# Substitutions in a minibinder against a tautomerase family protein

The target was a tautomerase family protein from Pseudomonadota.

Target sequence: MPLVRVSLLRGKPRPYRAAILENIYQAMIETFNVPEDDRFMVLTEHDPEELVFSRSYMGMDRSDGFVLIQLTISNTRTQEQKNALFARIVERLGKDPGVRPDDVMISLVEGDKGNWSFGHGLAQYVR

Starting binder sequence: MSSSSSSEALAAALAFIERYVDEMSPEEFDRYLDFLAKQLALDNDDLSQEEWLSIRAEIVNYYEEKKRNN

Here is the predicted structure of the unmutated complex.
Amino acid sequence: MPLVRVSLLRGKPRPYRAAILENIYQAMIETFNVPEDDRFMVLTEHDPEELVFSRSYMGMDRSDGFVLIQLTISNTRTQEQKNALFARIVERLGKDPGVRPDDVMISLVEGDKGNWSFGHGLAQYVR
Amino acid sequence: MSSSSSSEALAAALAFIERYVDEMSPEEFDRYLDFLAKQLALDNDDLSQEEWLSIRAEIVNYYEEKKRNN
């Protein structure tokens, strides 16, 4: 079960933001075999003083189109699966809504299945 | 290449408009144009004012054409 957080600067139209979420979700289905309806995503728009990022770190040429994507995932995926996810997210976002590859930053946070509670204060995956 | 990057950015913008023209208010479209201007300036240091105005006109005409056809 991935939990996805997306941060970007304010000012993009609603369908632009919706396309970002949809295409990240589709990339997870394709590369992580995420089940249907396993979709938990938060998108937050920021004023410039609230999302601070390097325009040039690691040789990138970042713009105000910068999109920061953090996924909290189970520690069951291989590096090959992670690389496929990174590539597919960038490929999909470049086509729809048109995010530049330099503007897509992805961070994965891995944890054990016991780290999720879906409700009732229970860890449903390890009961 | 800068001109290659500008062509890719234009193609992406036209595809975005074709998909979402009915889901944007005029104000949202204007904000999208402002964002695109900054993107294209970043991707092409040599982009003149005249070149940008030509690209902008093409994008606006495409948006209005798609708006009329819906």

All structures and changes in binding described here were predicted, not measured.

## Step 1

The mutant F16A/E23Q/Y32E/L42P was computationally classified as strongly affinity-reducing. It had no reliable bound pose, so its new contacts were unknown. In the starting design, binder F16 lay against target P13, P15, Y16 and P97, and binder Y32 shared part of that patch. Alanine and glutamate probably covered this nonpolar surface poorly, while proline may have distorted the binder's second helix. The starting design remained the current lead.

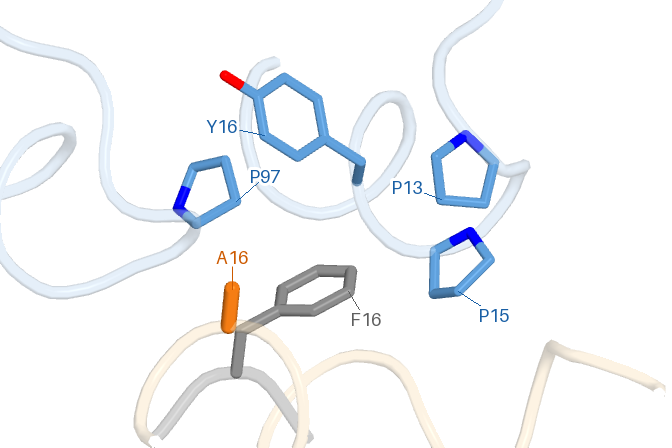
F16A laid onto the earlier pose, with the old side chain gray, the new one orange and target P13, P15, Y16 and P97 blue. Only one of the repeated predictions is pictured each time, with dashes for its possible hydrogen bonds; the text follows the consensus of the predictions, so the two can differ.

## Step 2

In silico, the affinity of F16L/Y20Q/E23D/E28V declined sharply relative to the current lead. Binder Y20 had rested on target P15 and A19 and hydrogen-bonded to target D96. No convincing complex emerged, perhaps because the binder's first helix lost neighboring aromatic rings. Glutamine can donate a hydrogen bond but lacks tyrosine's broad face.

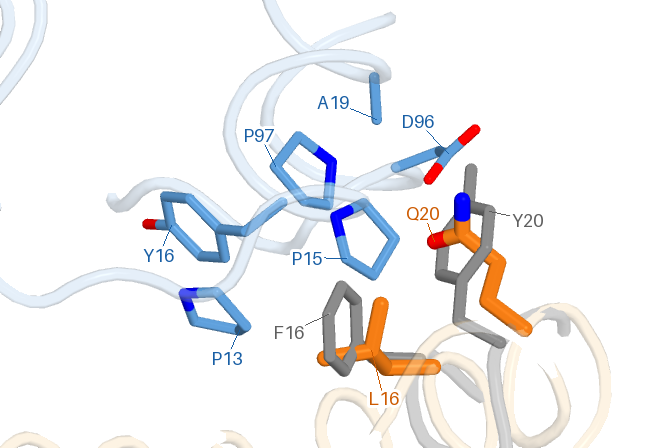
Y20Q and F16L on the earlier pose, with target P15, Y16, A19 and D96.

## Step 3

According to the prediction, F16L/Y32F/Q39K/L42V bound far worse than the current lead. Its placement was uncertain. Although the hydrophobic replacements looked mild, they altered side chains that met target P13, Y16 and D61. Lysine also replaced binder Q39, a neutral hydrogen-bond partner of target S63. These effects could not be separated.

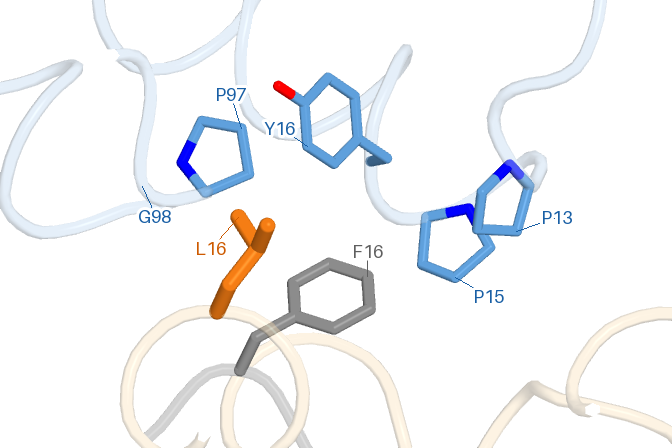
F16L on the earlier pose, with target P13, P15, Y16 and P97.

## Step 4

For E23Q/R31Q/L42V, the predicted classification was affinity-enhancing. Binder R31, in the second helix, had only grazed target G11, whereas Q31 settled against target G11 and K12. Removing a positive charge beside that lysine may have helped.

Binder V42 kept leucine's contact with target S63 but not with D61. Binder Q23 touched target P15 more lightly than glutamate had, and binder E28 lost its hydrogen bond to the target R14 backbone. No single substitution could be credited, and all were carried forward in the current lead.

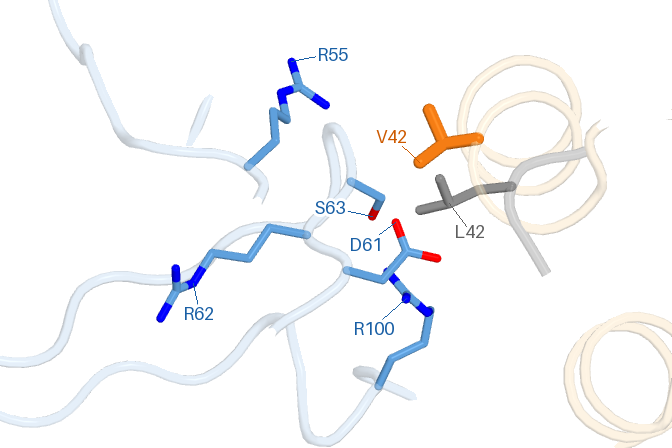
L42V with target D61, S63 and R100.

## Step 5

In silico, R19E/K38L/V42E fell far below the current lead in affinity. Binder R19 had lain against target D96 and hydrogen-bonded to the target K95 backbone, while binder K38 had just brushed target D64. The variant found no dependable pose. Its new glutamates may have been repelled by target D96 and by the aspartates around target S63.

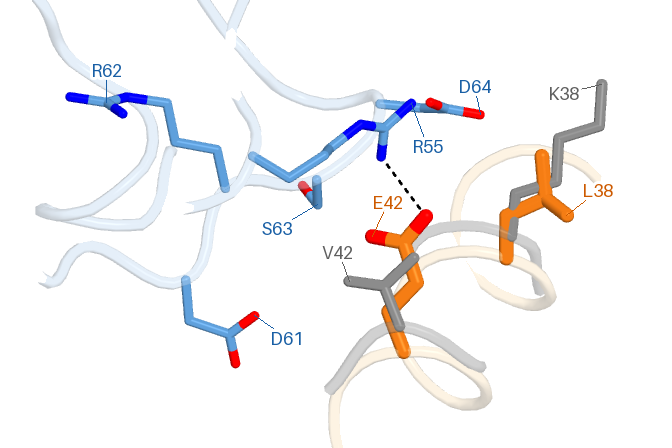
V42E and K38L with target D61, S63 and D64.

## Step 6

The prediction had R19F/E28A/F35W/Q39E binding much worse than the current lead. Its geometry was unresolved. Phenylalanine could not reproduce the side-chain hydrogen bonding of binder R19, and tryptophan may have crowded the space that binder F35 occupied among target K12, Y16 and G65.

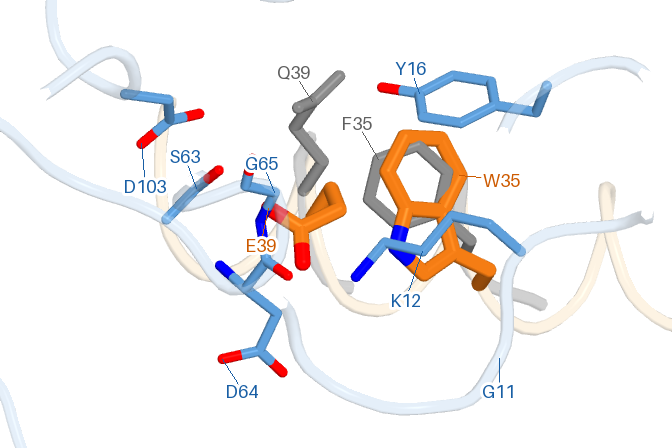
F35W and Q39E on the earlier pose, with target K12, Y16, S63 and G65.

## Step 7

The mutant F16L/Q31M/Q39R/D43E was predicted to be strongly affinity-reducing. Binder Q39 had contacted target R100, with which binder D43 formed a salt bridge. An arginine there could have repelled target R100, and the longer glutamate could have misaligned the bridge. With no trustworthy pose, the loss of binder F16's ring was just as plausible a cause.

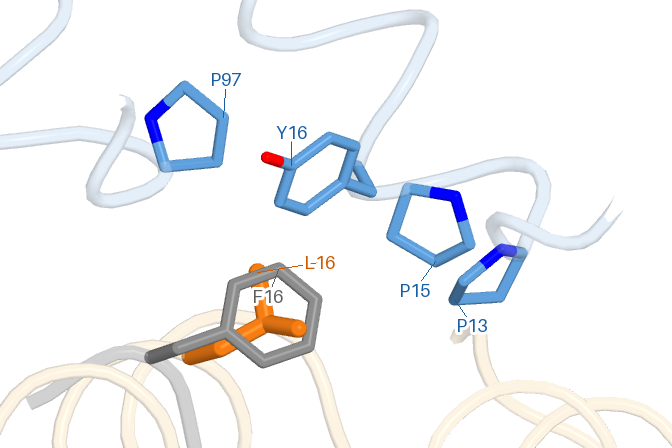
F16L with target P13, P15, Y16 and P97.

## Step 8

The computed affinity of E28D/Y32F/K38P dropped steeply from that of the current lead. Binder E28 and Y32 had both touched target P13, and the variant could not be placed reliably. Binder K38 had made little contact, but it sat within the second helix, where proline would be expected to interrupt backbone hydrogen bonding.

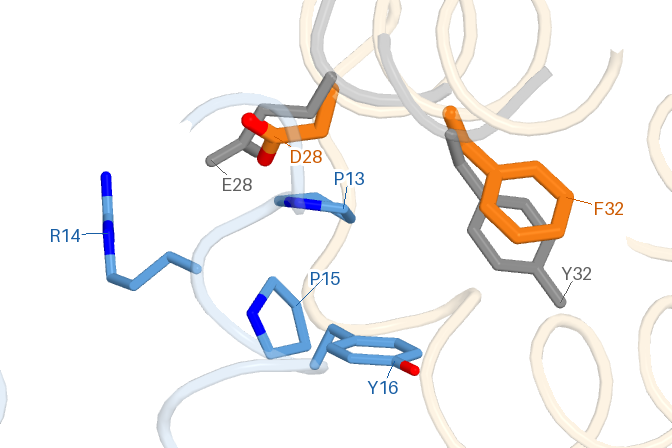
E28D and Y32F on the earlier pose, with target P13, R14 and Y16.

## Step 9

According to the prediction, R19E/E28K/Q39S bound much more weakly than the current lead. No clear binding mode appeared. In the old orientation, the charge reversals would have put an acid beside target D96 and a base near target R14, both probably unfavorable. Serine may also have been too short to keep the hydrogen bond to target S63.

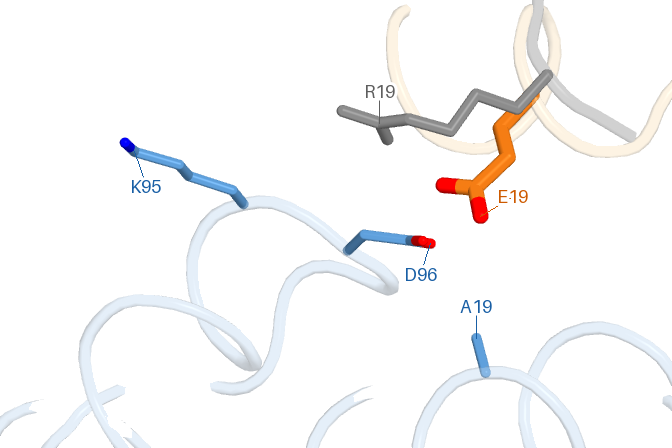
R19E on the earlier pose, with target A19, K95 and D96.

## Step 10

The mutant A12K/F35V/K38D/K66I was computationally classified as affinity-enhancing. In the first helix, binder A12 had scarcely reached target G98, but the longer lysine lay against it and hydrogen-bonded to its backbone. Binder D38 replaced a glancing contact with hydrogen bonds to target S63 and the backbone of target D64 and G65. A short carboxylate suits a loop's hydroxyl and amide groups, which may have outweighed the like charge of target D64.

Binder V35 retained contact with target K12 and Y16 but gave up G65, and binder position 66, in the third helix, had no lasting contact before or after. Binder E28 regained its bond to the target R14 backbone, binder Q39 bonded to the target G98 backbone, and binder Q31 reached target P13. Meanwhile, binder F16 and M24 left target P13, and F16 also left target P15. The substitutions were carried forward together as the current lead, their individual contributions unknown.

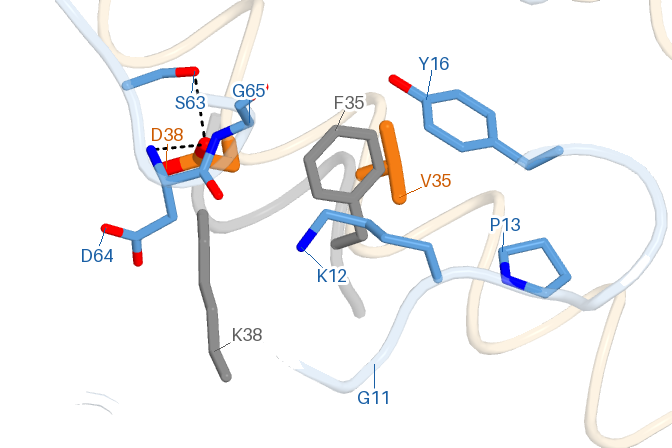
F35V and K38D with target K12, Y16, S63, D64 and G65.

## Step 11

In silico, the affinity of K12A/Q31R/V35F/V42L declined greatly relative to the current lead. These substitutions restored starting residues. Binder A12 lost the hydrogen bond to target G98, and binder R31 only skimmed target R10 and G11. Binder L42 touched target S63 and R100 but missed D61, which valine had reached in the current lead.

Binder F35 again met target G65, while the unchanged binder D38 lost its bonds to target S63 and the D64 backbone, suggesting that the aspartate depended on its neighbors, perhaps on their smaller size. Binder Y32 also left target Y16. Binder F16 and M24 recovered their earlier contacts with the target prolines, which evidently did not compensate.

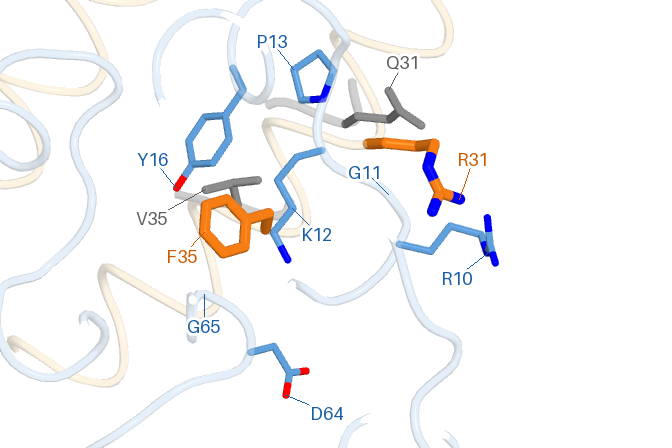
V35F and Q31R with target G11, K12, Y16 and G65.

## Step 12

F16L/Y20R/Y32L was predicted to bind far worse than the current lead. The replaced aromatic residues had together covered target P15, Y16, A19 and P97. No credible pose remained, possibly because leucine and arginine could not supply the same flat packing surfaces.

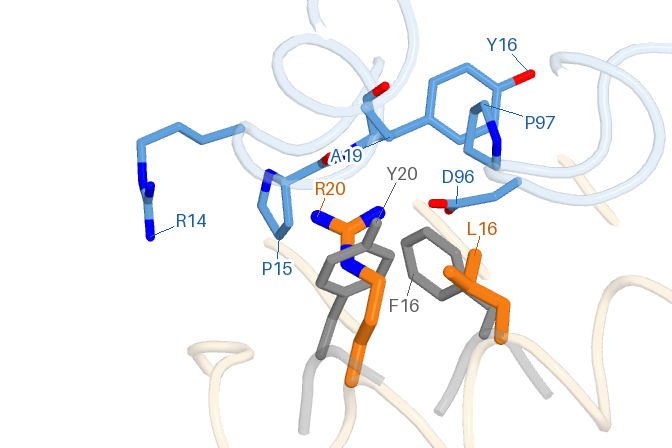
Y20R and F16L on the earlier pose, with target P15, Y16, D96 and P97.

## Step 13

For R19M/Q23K/E28R/Q31H, the predicted classification was strongly affinity-reducing. Methionine could not preserve the salt bridge from binder R19 to target D96. Binder Q23 and E28 had both hydrogen-bonded with target R14, so basic replacements may have been repelled, although the complex was too uncertain to show this.

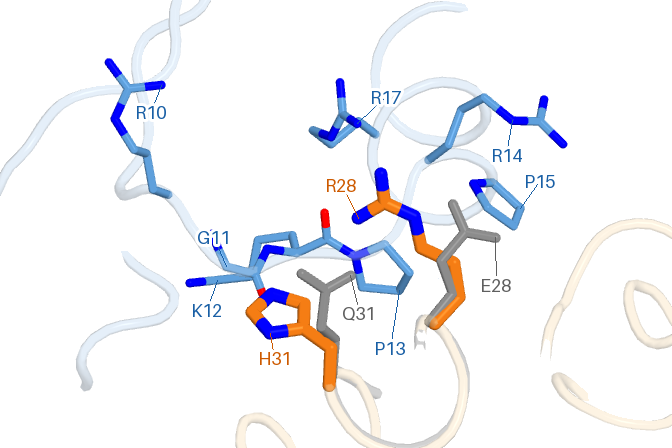
Q31H and E28R on the earlier pose, with target G11, P13 and R14.

## Step 14

The modelled affinity of Y20H/Q23E/Y32I/D38Y was far below that of the current lead. Its orientation was undetermined. Tyrosine was probably too bulky to mimic binder D38 against the target S63–G65 loop, and replacing binder Y20 and Y32 may have weakened packing on target P15 and Y16.

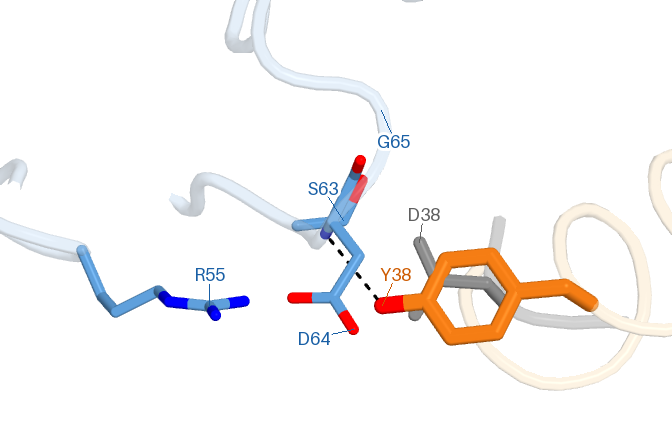
D38Y with target S63, D64 and G65.

## Step 15

According to the prediction, Q31H/D38E/D43E bound much worse than the current lead. Both acids kept their charge, yet no reliable pose resulted. Their extra length may have spoiled the hydrogen bonds to the target S63–G65 loop or the salt bridge to target R100. Histidine could also have fitted poorly against target G11 and P13.

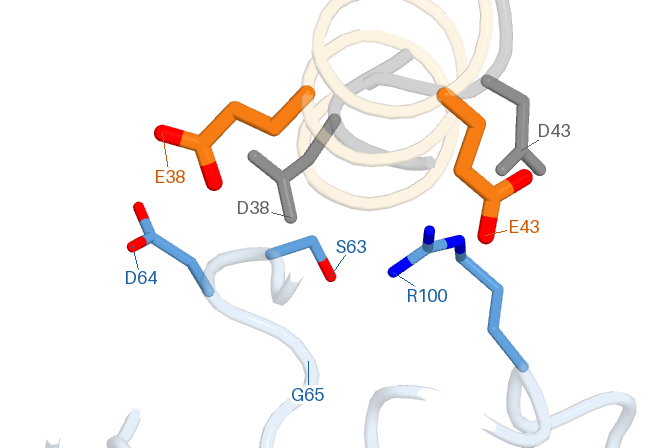
D38E and D43E on the earlier pose, with target S63, D64, G65 and R100.

## Step 16

The mutant Y20W/Q23E/Q31N/V42W was computationally classified as strongly affinity-reducing. Binder V42 had nestled among target D61, S63 and R100, where tryptophan may not have fitted. The other tryptophan removed the hydroxyl of binder Y20, a hydrogen-bond partner of target D96. The new contacts could not be established.

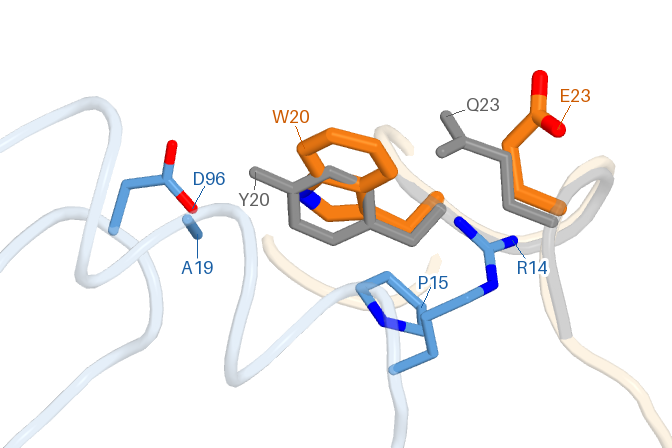
Y20W and Q23E on the earlier pose, with target R14, P15, A19 and D96.

## Step 17

In silico, F16Y/Y20A/Q39R lost much affinity relative to the current lead. It lacked a well-defined pose. Alanine removed the ring of binder Y20, the added hydroxyl at binder position 16 may have been awkward beside target P97, and arginine again brought positive charge near target R100.

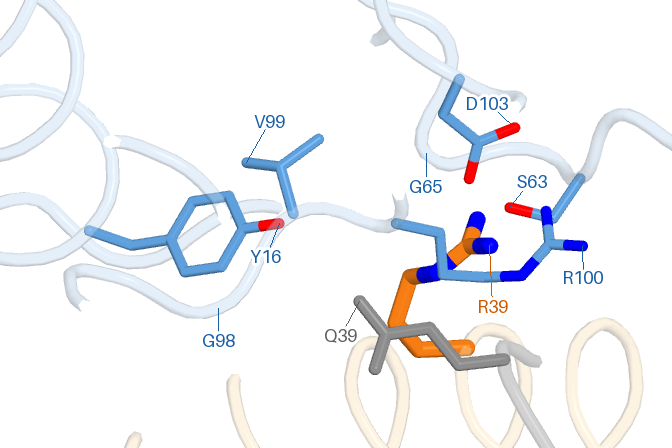
Q39R on the earlier pose, with target S63, G98 and R100.

## Step 18

The prediction had R19Y/Y20K/Q23L binding far more weakly than the current lead. Binder R19 and Y20 had jointly held target D96 through a salt bridge and a hydrogen bond. Lysine might in principle have paired with that acid, but no convincing complex formed, suggesting that a nearby positive charge was not enough.

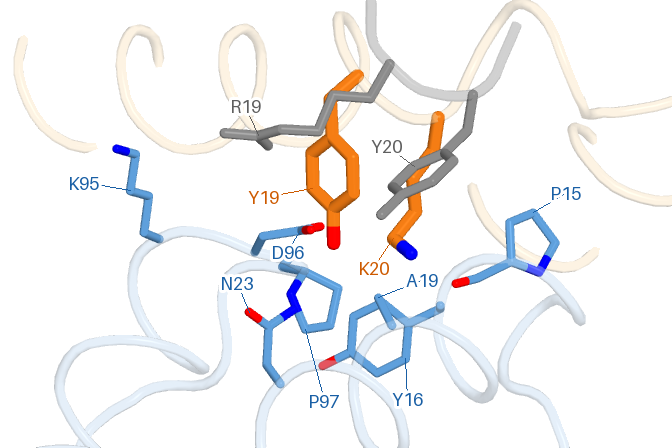
Y20K and R19Y on the earlier pose, with target P15, A19, K95 and D96.

## Step 19

For F16M/Y20R/Q23W/D38T, the predicted classification was strongly affinity-reducing. Flexible chains replaced the rings that had met target P15, Y16 and P97, and threonine removed the carboxylate that had engaged the target S63–G65 loop. Either loss could have contributed, but no dependable pose was available to distinguish them.

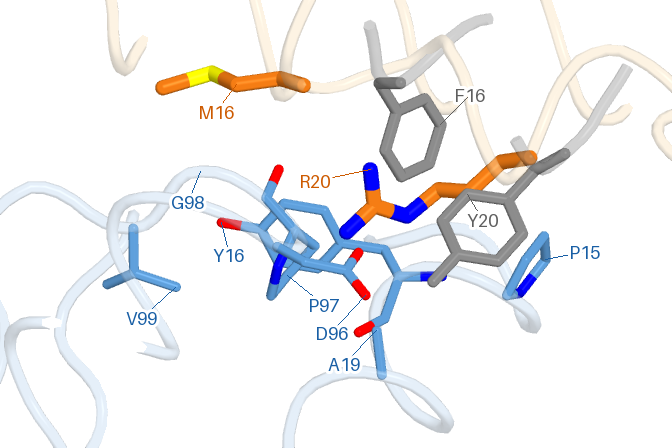
Y20R and F16M on the earlier pose, with target P15, Y16, D96 and P97.

## The resulting design

The best design came from step 10 and was predicted to bind far better than the start. It combined E23Q/R31Q/L42V with A12K/F35V/K38D/K66I.

Final binder sequence: MSSSSSSEALAKALAFIERYVDQMSPEEFDQYLDVLADQLAVDNDDLSQEEWLSIRAEIVNYYEEIKRNN

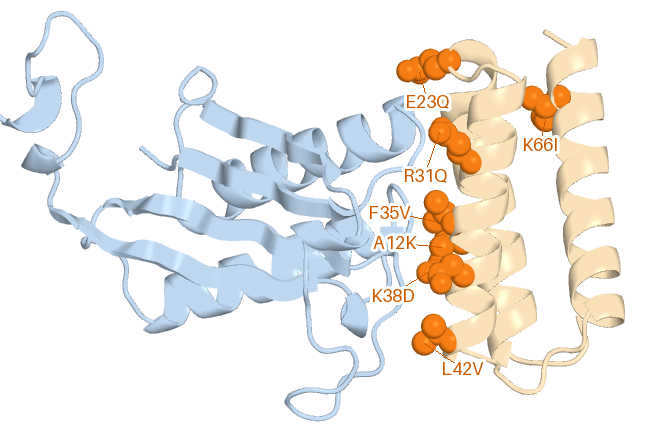
The whole final complex, with the target pale blue, the binder pale orange and side chains that differ from the start as orange spheres.

## What the predictions favored

Because substitutions always came in groups, the preferences at individual positions are inferences. The predictions favored an aromatic center of binder F16, Y20 and Y32 over target P15, Y16, A19 and P97, bordered by binder Q23, M24 and E28 along target P13–P15.

Around this center, they favored polar side chains of suitable reach: a long, basic binder K12 for the target G98 backbone, binder R19 for target K95 and D96, and short acids at binder positions 38 and 43 for the target S63–G65 loop and R100, respectively. Neutral glutamines suited binder positions 31 and 39, near target K12 and R100, and compact valines suited positions 35 and 42, on either side of binder D38.

The predictions disfavored combinations that removed the central rings, put proline in the second helix, enlarged the valines or lengthened the aspartates. They also argued against an acid at binder position 19 and against bases at binder positions 28 and 39, where each would lie near a like charge on the target.